# Side-chain swaps in a minibinder against cytidine deaminase

The target is cytidine deaminase from Algoriphagus, an enzyme that converts cytidine to uridine. The binding site combines loops, helical stretches and strands, with aromatic side chains set among polar and charged ones.

Target sequence: MAKKITISAELEELSWEELSISERELVVEAKKISQDAYAPYSNFQVGASILMKSGIVLKSSNQENVSFPVGVCAERLLLGFAGANHPNDPVLQMAIVAKKIGQEKWATVSPCGLCRQTISETEMRFGQAIELLILLPNGNVIKVPGIQALLPFKFEDLNG

Starting binder, 81 residues: NRYYSLEEAREKIEESIEYLAENGVPEEEVEELTRDSREFFDRNEFSDSLSDEDRYELIKLLYRIHFFGGYPEEVYLHLFQ

The predicted pose of the binder on its target:
């Protein structure tokens, strides 16, 4: 009989009022920094913020480049800076938001493949899952308990 | 590695947009990408090369696909390398 491999994950959708004060503040910081994004090619301004174990909050936004491989997403830029400047301080939570230039409503957003891998590596480096807070267009927030919930299968899950 | 022709790049971009549609990207965004892609490739159908302006427009398509979770890197590497 063939061996079956099953992976499941749970995500919570919370209203703004259901978030803790700390979670709301993290989302607000991501919203603020998204306005500083340089996104002339996609027209989507992405903001990200992290809460570290020490209590430090850092934030960043996507910085696009006409040479596609040089561009960097908000999450990757943020985690790179955090790892370089706070190498012994684990990341506990990350908020992610996006808005299309010229729109009033927040856009649907999810970490791209490179950013998912960056988040996964950061989790491994510190032995600490990073809880994601992803802002939805309706104003609610999806709470993701760790990057595993967004990756159906990590490479290591298929090594048997 | 060989370079993509513009026809091959068109095929890859159209596949990417179809993938985005199937995976829950908002219909308005898919429609806009489809229209812009069609206009770009129709305008360049018989061209041997891209103008600087059209190269810029192609980069915009690639970044928009990337934002929605597509995989434009192969098109970039094989068309602009």
């Amino acid at each position: 009989m063939a061996k079956k491999i099953t992976i499941s994950a749970e995500l919570e959708e919370l209203s703004w009022e259901e978030l803790s004060i700390s979670e709301r503040e993290l989302v607000v910081e991501a919203k603020k920094i998204s306005q500083d994004a340089y996104a002339p090619y996609s027209n989507f301004q992405v903001g990200a913020s992290i809460l570290m174990k020490s209590g430090i909050v850092l934030k960043s936004s996507n910085q696009e480049n006409v040479s596609f491989p040089v561009g960097v997403c908000a999450e990757r830029l943020l985690l790179g800076f955090a790892g370089a400047n706070h190498p012994n301080d684990p990341v506990l939570q990350m908020a992610i938001v996006a808005k299309k230039i010229g729109q009033e409503k927040w856009a649907t957003v999810s970490p791209c493949g490179l950013c998912r891998q960056t988040i996964s590596e950061t989790e491994m480096r510190f032995g600490q899952a990073i809880e994601l807070l992803i802002l939805l267009p309706n104003g609610n927030v999806i709470k993701v308990p760790g990057i595993q919930a967004l990756l159906p299968f990590k490479f290591e899950d298929l090594n048997g | 590695n060989r370079y993509y022709s513009l026809e091959e790049a068109r095929e890859k971009i159209e596949e990417s947009i179809e993938y985005l549609a199937e995976n829950g990207v908002p219909e308005e965004e898919v429609e806009e990408l489809t229209r812009d892609s069609r206009e770009f490739f129709d305008r360049n159908e018989f061209s041997d090369s891209l103008s600087d302006e059209d190269r810029y427009e192609l980069i915009k398509l690639l970044y928009r696909i990337h934002f929605f979770g597509g995989y434009p890197e192969e098109v970039y590497l094989h068309l602009f390398q």

All structures and outcomes here are computed predictions, so real binding may differ. Each step applies its swaps to the incumbent, meaning the best binder so far.

## Step 1: Tyr63Lys and Glu73Trp

With Tyr63Lys and Glu73Trp, the modelled interaction gets much weaker. In the incumbent, Tyr63 on helix 3 nestles against target Tyr41, Ser42, Glu64 and Phe68 and hydrogen-bonds to the backbone of Asn65 and Phe68. Binder Glu73, on helix 4, also touches target Phe68. The variant cannot be placed reliably. Lysine probably replaces the ring and hydroxyl poorly, though the tryptophan may contribute.

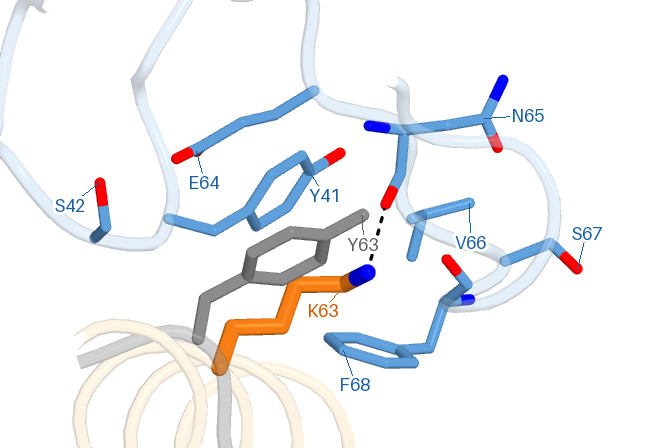
Tyr63Lys near target Tyr41, Asn65 and Phe68, with the old side chain gray, the new one orange and target residues blue. Dashes in these pictures mark polar contacts in a single prediction; a bond that most other predictions lack is treated as absent in the text.

## Step 2: Glu29Ala, Glu32Asn and Tyr63Asp

Glu29Ala, Glu32Asn and Tyr63Asp greatly weaken the predicted interaction, leaving the binder's position uncertain. Both helix 2 glutamates originally form salt bridges with target Lys100. Their charges disappear along with the tyrosine ring, so either loss could be responsible.

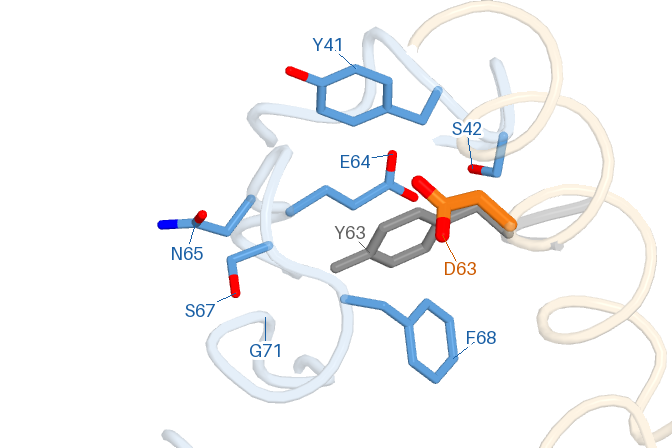
Tyr63Asp, overlaid on the earlier design's pose, beside target Tyr41, Glu64 and Phe68.

## Step 3: Asn23Asp and Leu58Phe

Asn23Asp and Leu58Phe strengthen the modelled interaction, and both carry forward. On helix 1, Asn23 has no lasting partner, whereas Asp23 meets target Lys154 and Phe155 and hydrogen-bonds to the backbone of Phe155 and Glu156. A negative charge plausibly suits the nearby lysine. Binder Phe58 stays off the target, but could act through the fold.

Elsewhere, binder His66 reaches target Cys73 and binder Tyr71 reaches target Gly113, while binder Tyr76 loses its hydrogen bond to target Ser67.

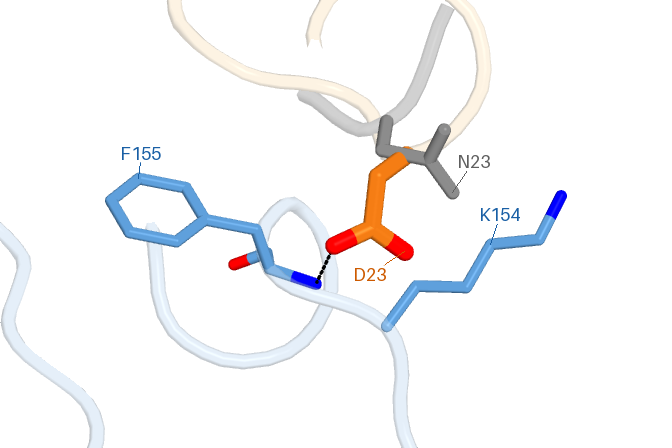
Asn23Asp beside target Lys154 and Phe155.

## Step 4: Asp52Ser, Tyr56Met and Pro72Gly

The predicted interaction gets weaker with Asp52Ser, Tyr56Met and Pro72Gly. On helix 3, Met56 keeps the tyrosine's contact with target Tyr41 and adds Val66, while position 52 remains outside the interface. Gly72 gives up most of proline's packing against target Phe68, and the recent contacts with target Cys73 and Gly113 vanish. Those losses may outweigh the gain.

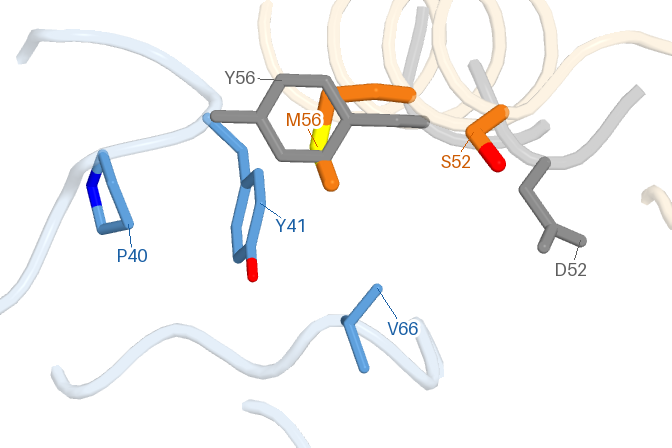
Tyr56Met and Asp52Ser, with target Pro40, Tyr41 and Val66.

## Step 5: Glu29Asp and Tyr63Val

Pairing Glu29Asp with Tyr63Val makes the modelled interaction far weaker, and no dependable complex emerges. Aspartate keeps the charge but has less reach toward target Lys100. Valine is hydrophobic, yet presumably too short to span target Tyr41 and Phe68, and it has no hydroxyl.

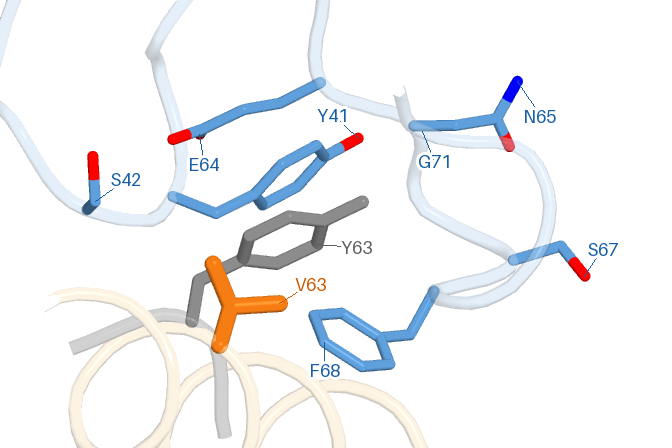
Tyr63Val among target Tyr41, Asn65 and Phe68.

## Step 6: Glu32Ala, Tyr56Phe and Phe67Ala

Glu32Ala, Tyr56Phe and Phe67Ala weaken the computed interaction sharply, with no trustworthy placement. The incumbent's Phe67, on helix 3, sits against target Phe44, Val46, Ala98 and Val109, a hydrophobic patch that alanine could hardly fill. However, the swaps also remove a salt-bridge partner for target Lys100 and the hydroxyl from the ring touching target Tyr41.

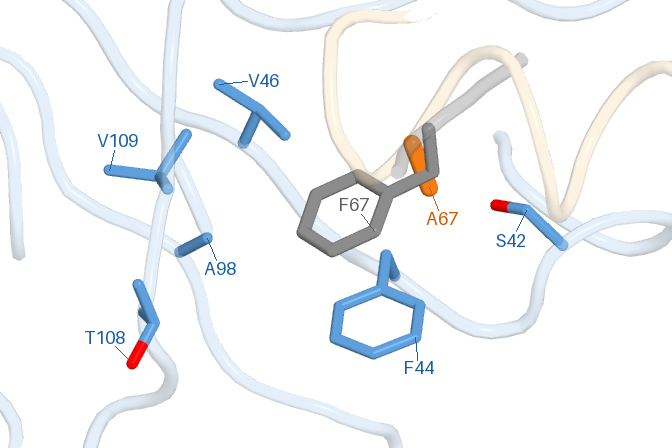
Phe67Ala facing target Phe44, Val46, Ala98 and Val109.

## Step 7: Pro72Gly and Glu73Tyr

With Pro72Gly and Glu73Tyr, the modelled interaction gets stronger, giving a new incumbent. Where Glu73 touches only target Phe68, Tyr73 also covers Pro69 and Leu114, a nonpolar surface likely to prefer a ring to a carboxylate. Gly72 only grazes target Phe68 but might help the helix adjust.

The gain comes despite binder Ile59 leaving target Tyr41, binder Leu62 easing off target Phe68, and binder Tyr63 losing its hydrogen bond to that residue's backbone.

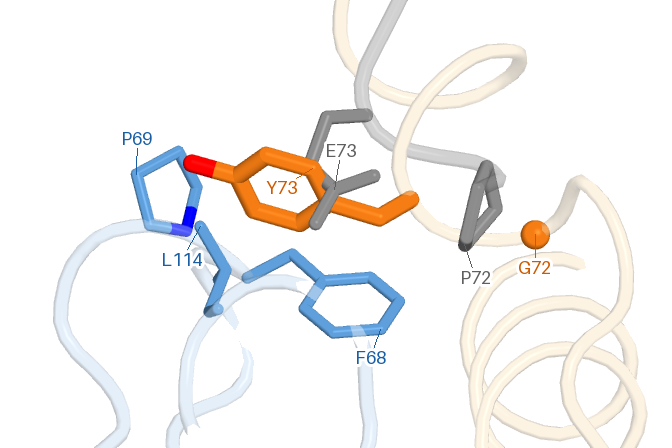
Glu73Tyr and Pro72Gly beside target Phe68, Pro69 and Leu114.

## Step 8: Glu29Asp, Leu62Phe and Phe68Tyr

A much weaker predicted interaction follows Glu29Asp, Leu62Phe and Phe68Tyr. The binder's own residue 68 still touches target Phe44 and Phe155, and its new Phe62 gains packing against target Phe68. But Asp29 loses the salt bridge to target Lys100, suggesting that length matters, and contacts with target Val109, Cys112 and Leu114 are lost too.

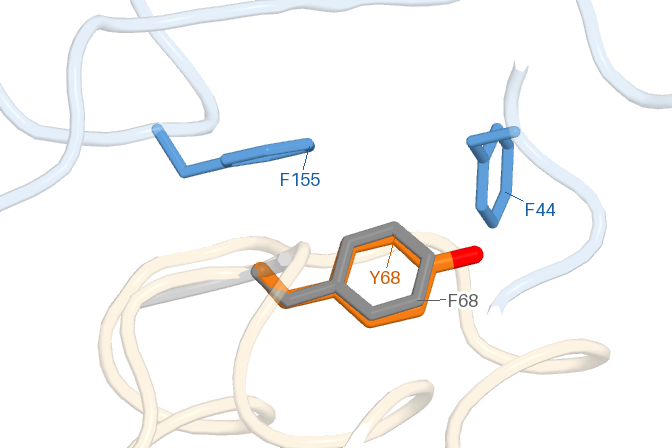
Binder Phe68Tyr near target Phe44 and Phe155.

## Step 9: Arg2Pro and His66Ala

Arg2Pro and His66Ala leave the modelled interaction weaker. His66, on helix 3, touches target Phe68 and Cys112, while alanine keeps only Phe68. Loop position 2 has no steady partner either way. The cost could come from lost packing or from proline's effect on the binder itself.

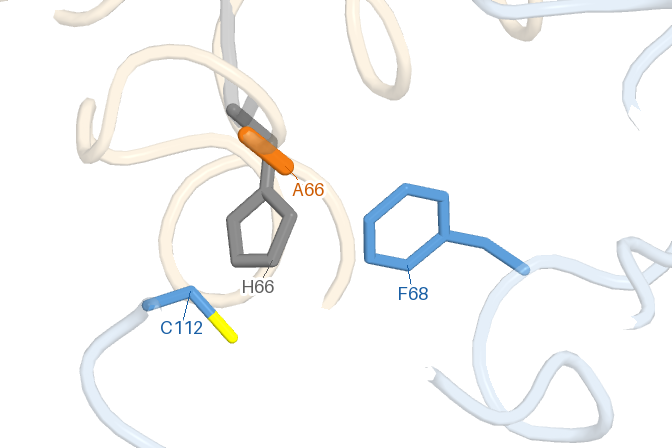
His66Ala beside target Phe68 and Cys112.

## Step 10: His66Ala, Tyr71Asp and Leu79Phe

Combining His66Ala with Tyr71Asp and Leu79Phe makes the predicted interaction stronger, and all three swaps are kept. Ala66 again loses target Cys112, and neither helix 4 position contacts the target steadily before or after. The contacts don't explain this gain, but the histidine is evidently dispensable in this combination.

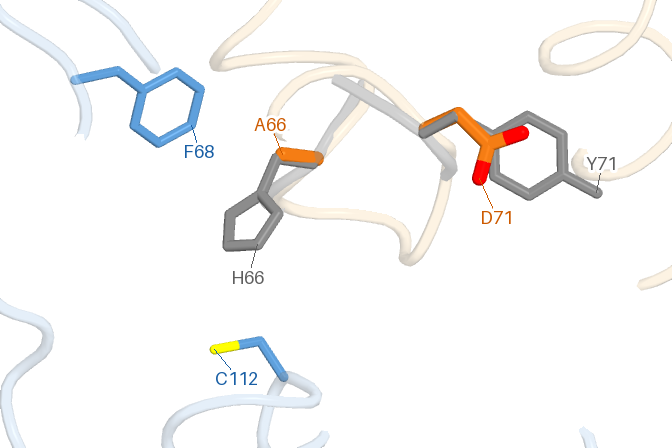
His66Ala and Tyr71Asp, with target Phe68 and Cys112.

## Step 11: Tyr63Pro and Leu77Val

Tyr63Pro and Leu77Val weaken the modelled interaction considerably. Pro63 still touches target Tyr41, Ser42 and Phe68, but loses Glu64 and the hydrogen bond to the Asn65 backbone. Proline may also distort helix 3. Val77 gives up only a glancing contact with target Pro69.

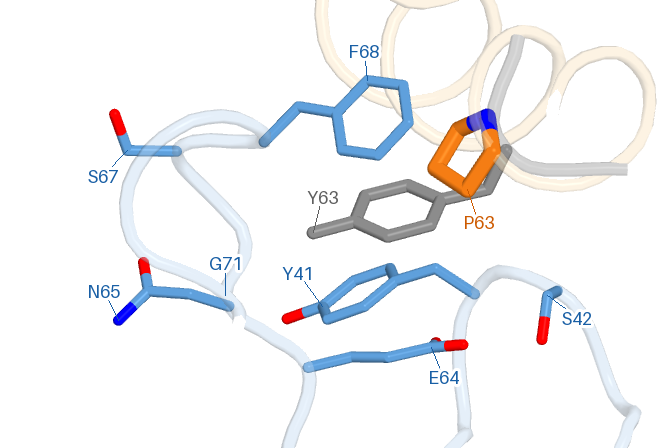
Tyr63Pro near target Tyr41, Glu64, Asn65 and Phe68.

## Step 12: Pro26Phe, Glu32Gln and Lys60Arg

The computed interaction gets far weaker under Pro26Phe, Glu32Gln and Lys60Arg. Loop position 26 keeps target Phe155, and position 60 keeps target Tyr41. Neutral Gln32 loses the salt bridge to target Lys100, while binder Asp23 loses target Lys154 and its hydrogen bonds, perhaps because the bulky ring shifts the loop.

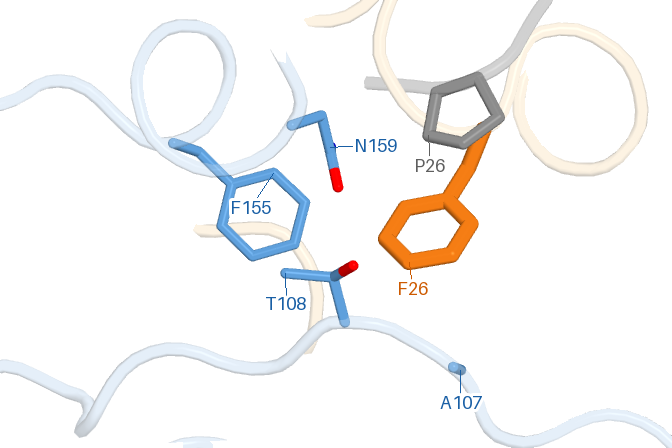
Pro26Phe near target Thr108, Phe155 and Asn159.

## Step 13: Asn1Pro, Asp23Asn and Gly72Ala

Asn1Pro, Asp23Asn and Gly72Ala produce a much weaker modelled interaction. Asn23 retains the backbone hydrogen bond with target Glu156, but loses the packing against Lys154 and Phe155 and the bond to the latter's backbone. Contacts at binder positions 1 and 72 are unchanged. Together with step 3, this points to the aspartate without isolating it.

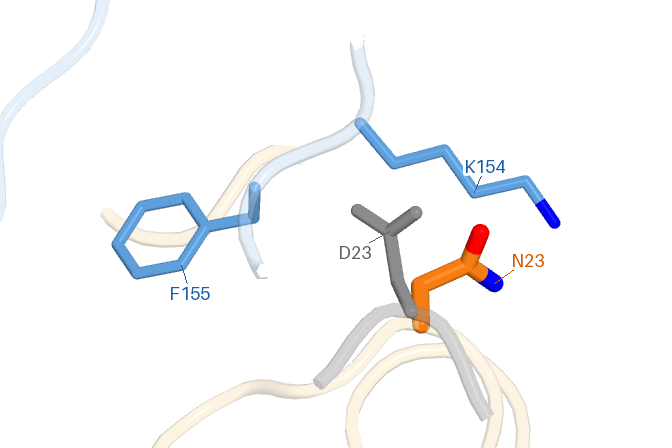
Asp23Asn beside target Lys154 and Phe155.

## Step 14: Glu29Met and Glu32Tyr

After Glu29Met and Glu32Tyr, the predicted interaction is far weaker. Both salt bridges to target Lys100 disappear, and neither replacement finds a steady partner. With nothing else swapped, this is the clearest evidence that the lysine favors acidic partners, though it doesn't separate the two positions.

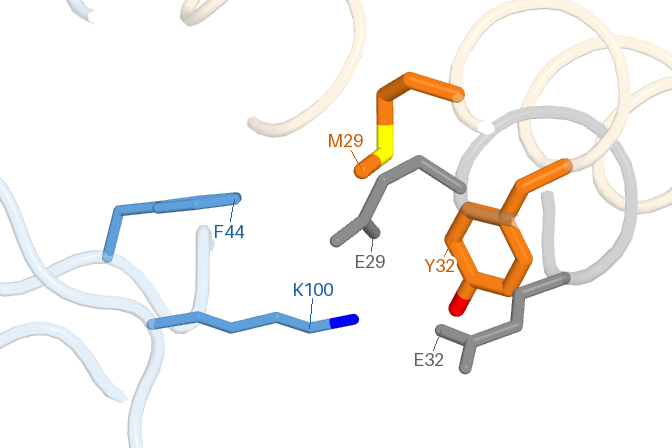
Glu29Met and Glu32Tyr, with target Phe44 and Lys100.

## Step 15: Asp23Ala, Glu32Asn and Tyr76Phe

Asp23Ala, Glu32Asn and Tyr76Phe greatly weaken the modelled interaction. Phe76 preserves tyrosine's packing against target Ser67, Phe68 and Pro69, so the acidic positions are likelier causes. Ala23 loses its hydrogen bonds, Asn32 merely brushes target Lys100, and binder Pro26 comes away from target Phe155.

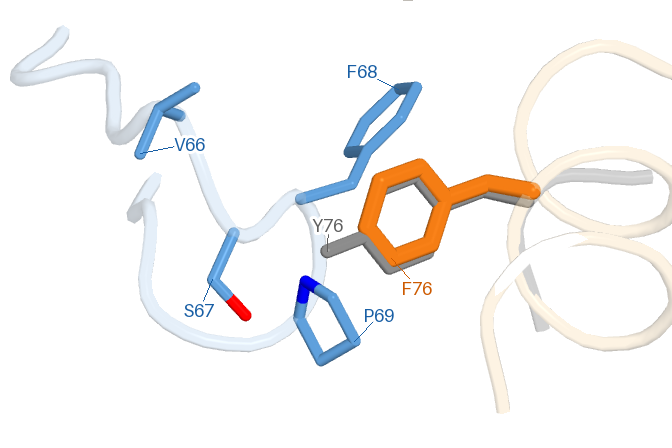
Tyr76Phe against target Ser67, Phe68 and Pro69.

## Step 16: Val25Phe and Arg64Gln

With Val25Phe and Arg64Gln, the predicted interaction gets much weaker. Gln64 touches target Ser42 as arginine does, but Phe25 loses valine's contact with target Phe155. Binder Pro26 also leaves that residue, and binder Asp23 loses its hydrogen bond to it, suggesting that the larger ring unsettles the loop. Binder Phe67 loses target Ala98 as well.

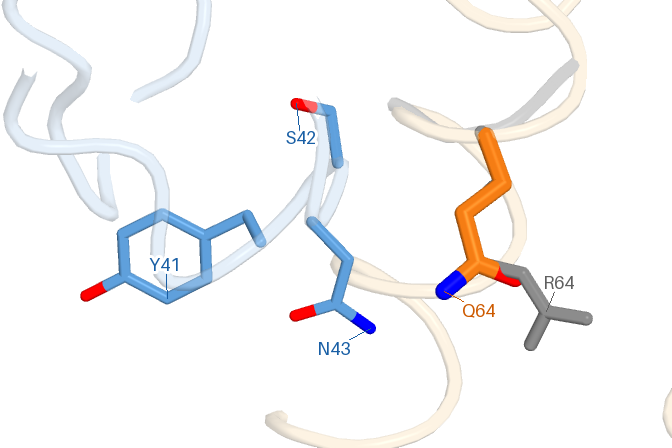
Arg64Gln near target Tyr41, Ser42 and Asn43.

## The resulting design and what the target wants

The best design is the incumbent from step 10, with a confidently predicted interface and a modelled interaction far stronger than at the start. It carries Asn23Asp, Leu58Phe, His66Ala, Tyr71Asp, Pro72Gly, Glu73Tyr and Leu79Phe.

Final sequence: NRYYSLEEAREKIEESIEYLAEDGVPEEEVEELTRDSREFFDRNEFSDSLSDEDRYEFIKLLYRIAFFGGDGYEVYLHFFQ

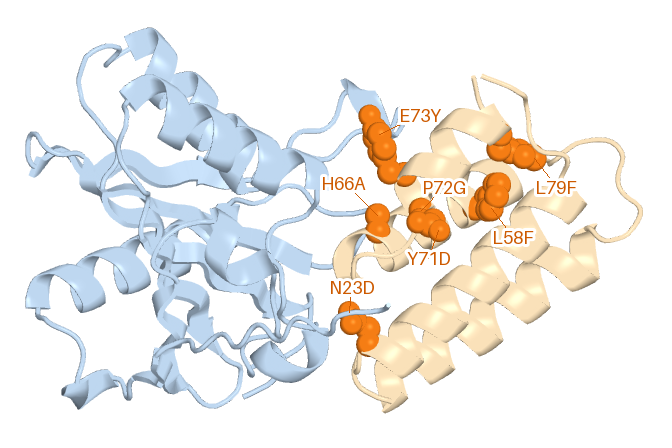
The final complex, with the target pale blue, the binder pale orange and side chains that differ from the start as orange spheres.

The predictions favor an aromatic binding face. Binder Tyr63 packs by target Tyr41 and Phe68 while hydrogen-bonding to the Asn65 backbone. The binder's Phe67 and Phe68 cover the patch around target Phe44, and its Tyr73 and Tyr76 cover target Phe68 and Pro69. They also favor well-placed acids: glutamates at binder positions 29 and 32 for target Lys100, and aspartate at 23 beside target Lys154 and Phe155, supported by the binder's compact Val25 and Pro26.

Because every step combines swaps, these individual preferences are inferences. Within that limit, the predictions argue against replacing binder Tyr63, shrinking its Phe67, neutralizing those acids, shortening its Glu29, or putting bulky rings at loop positions 25 and 26.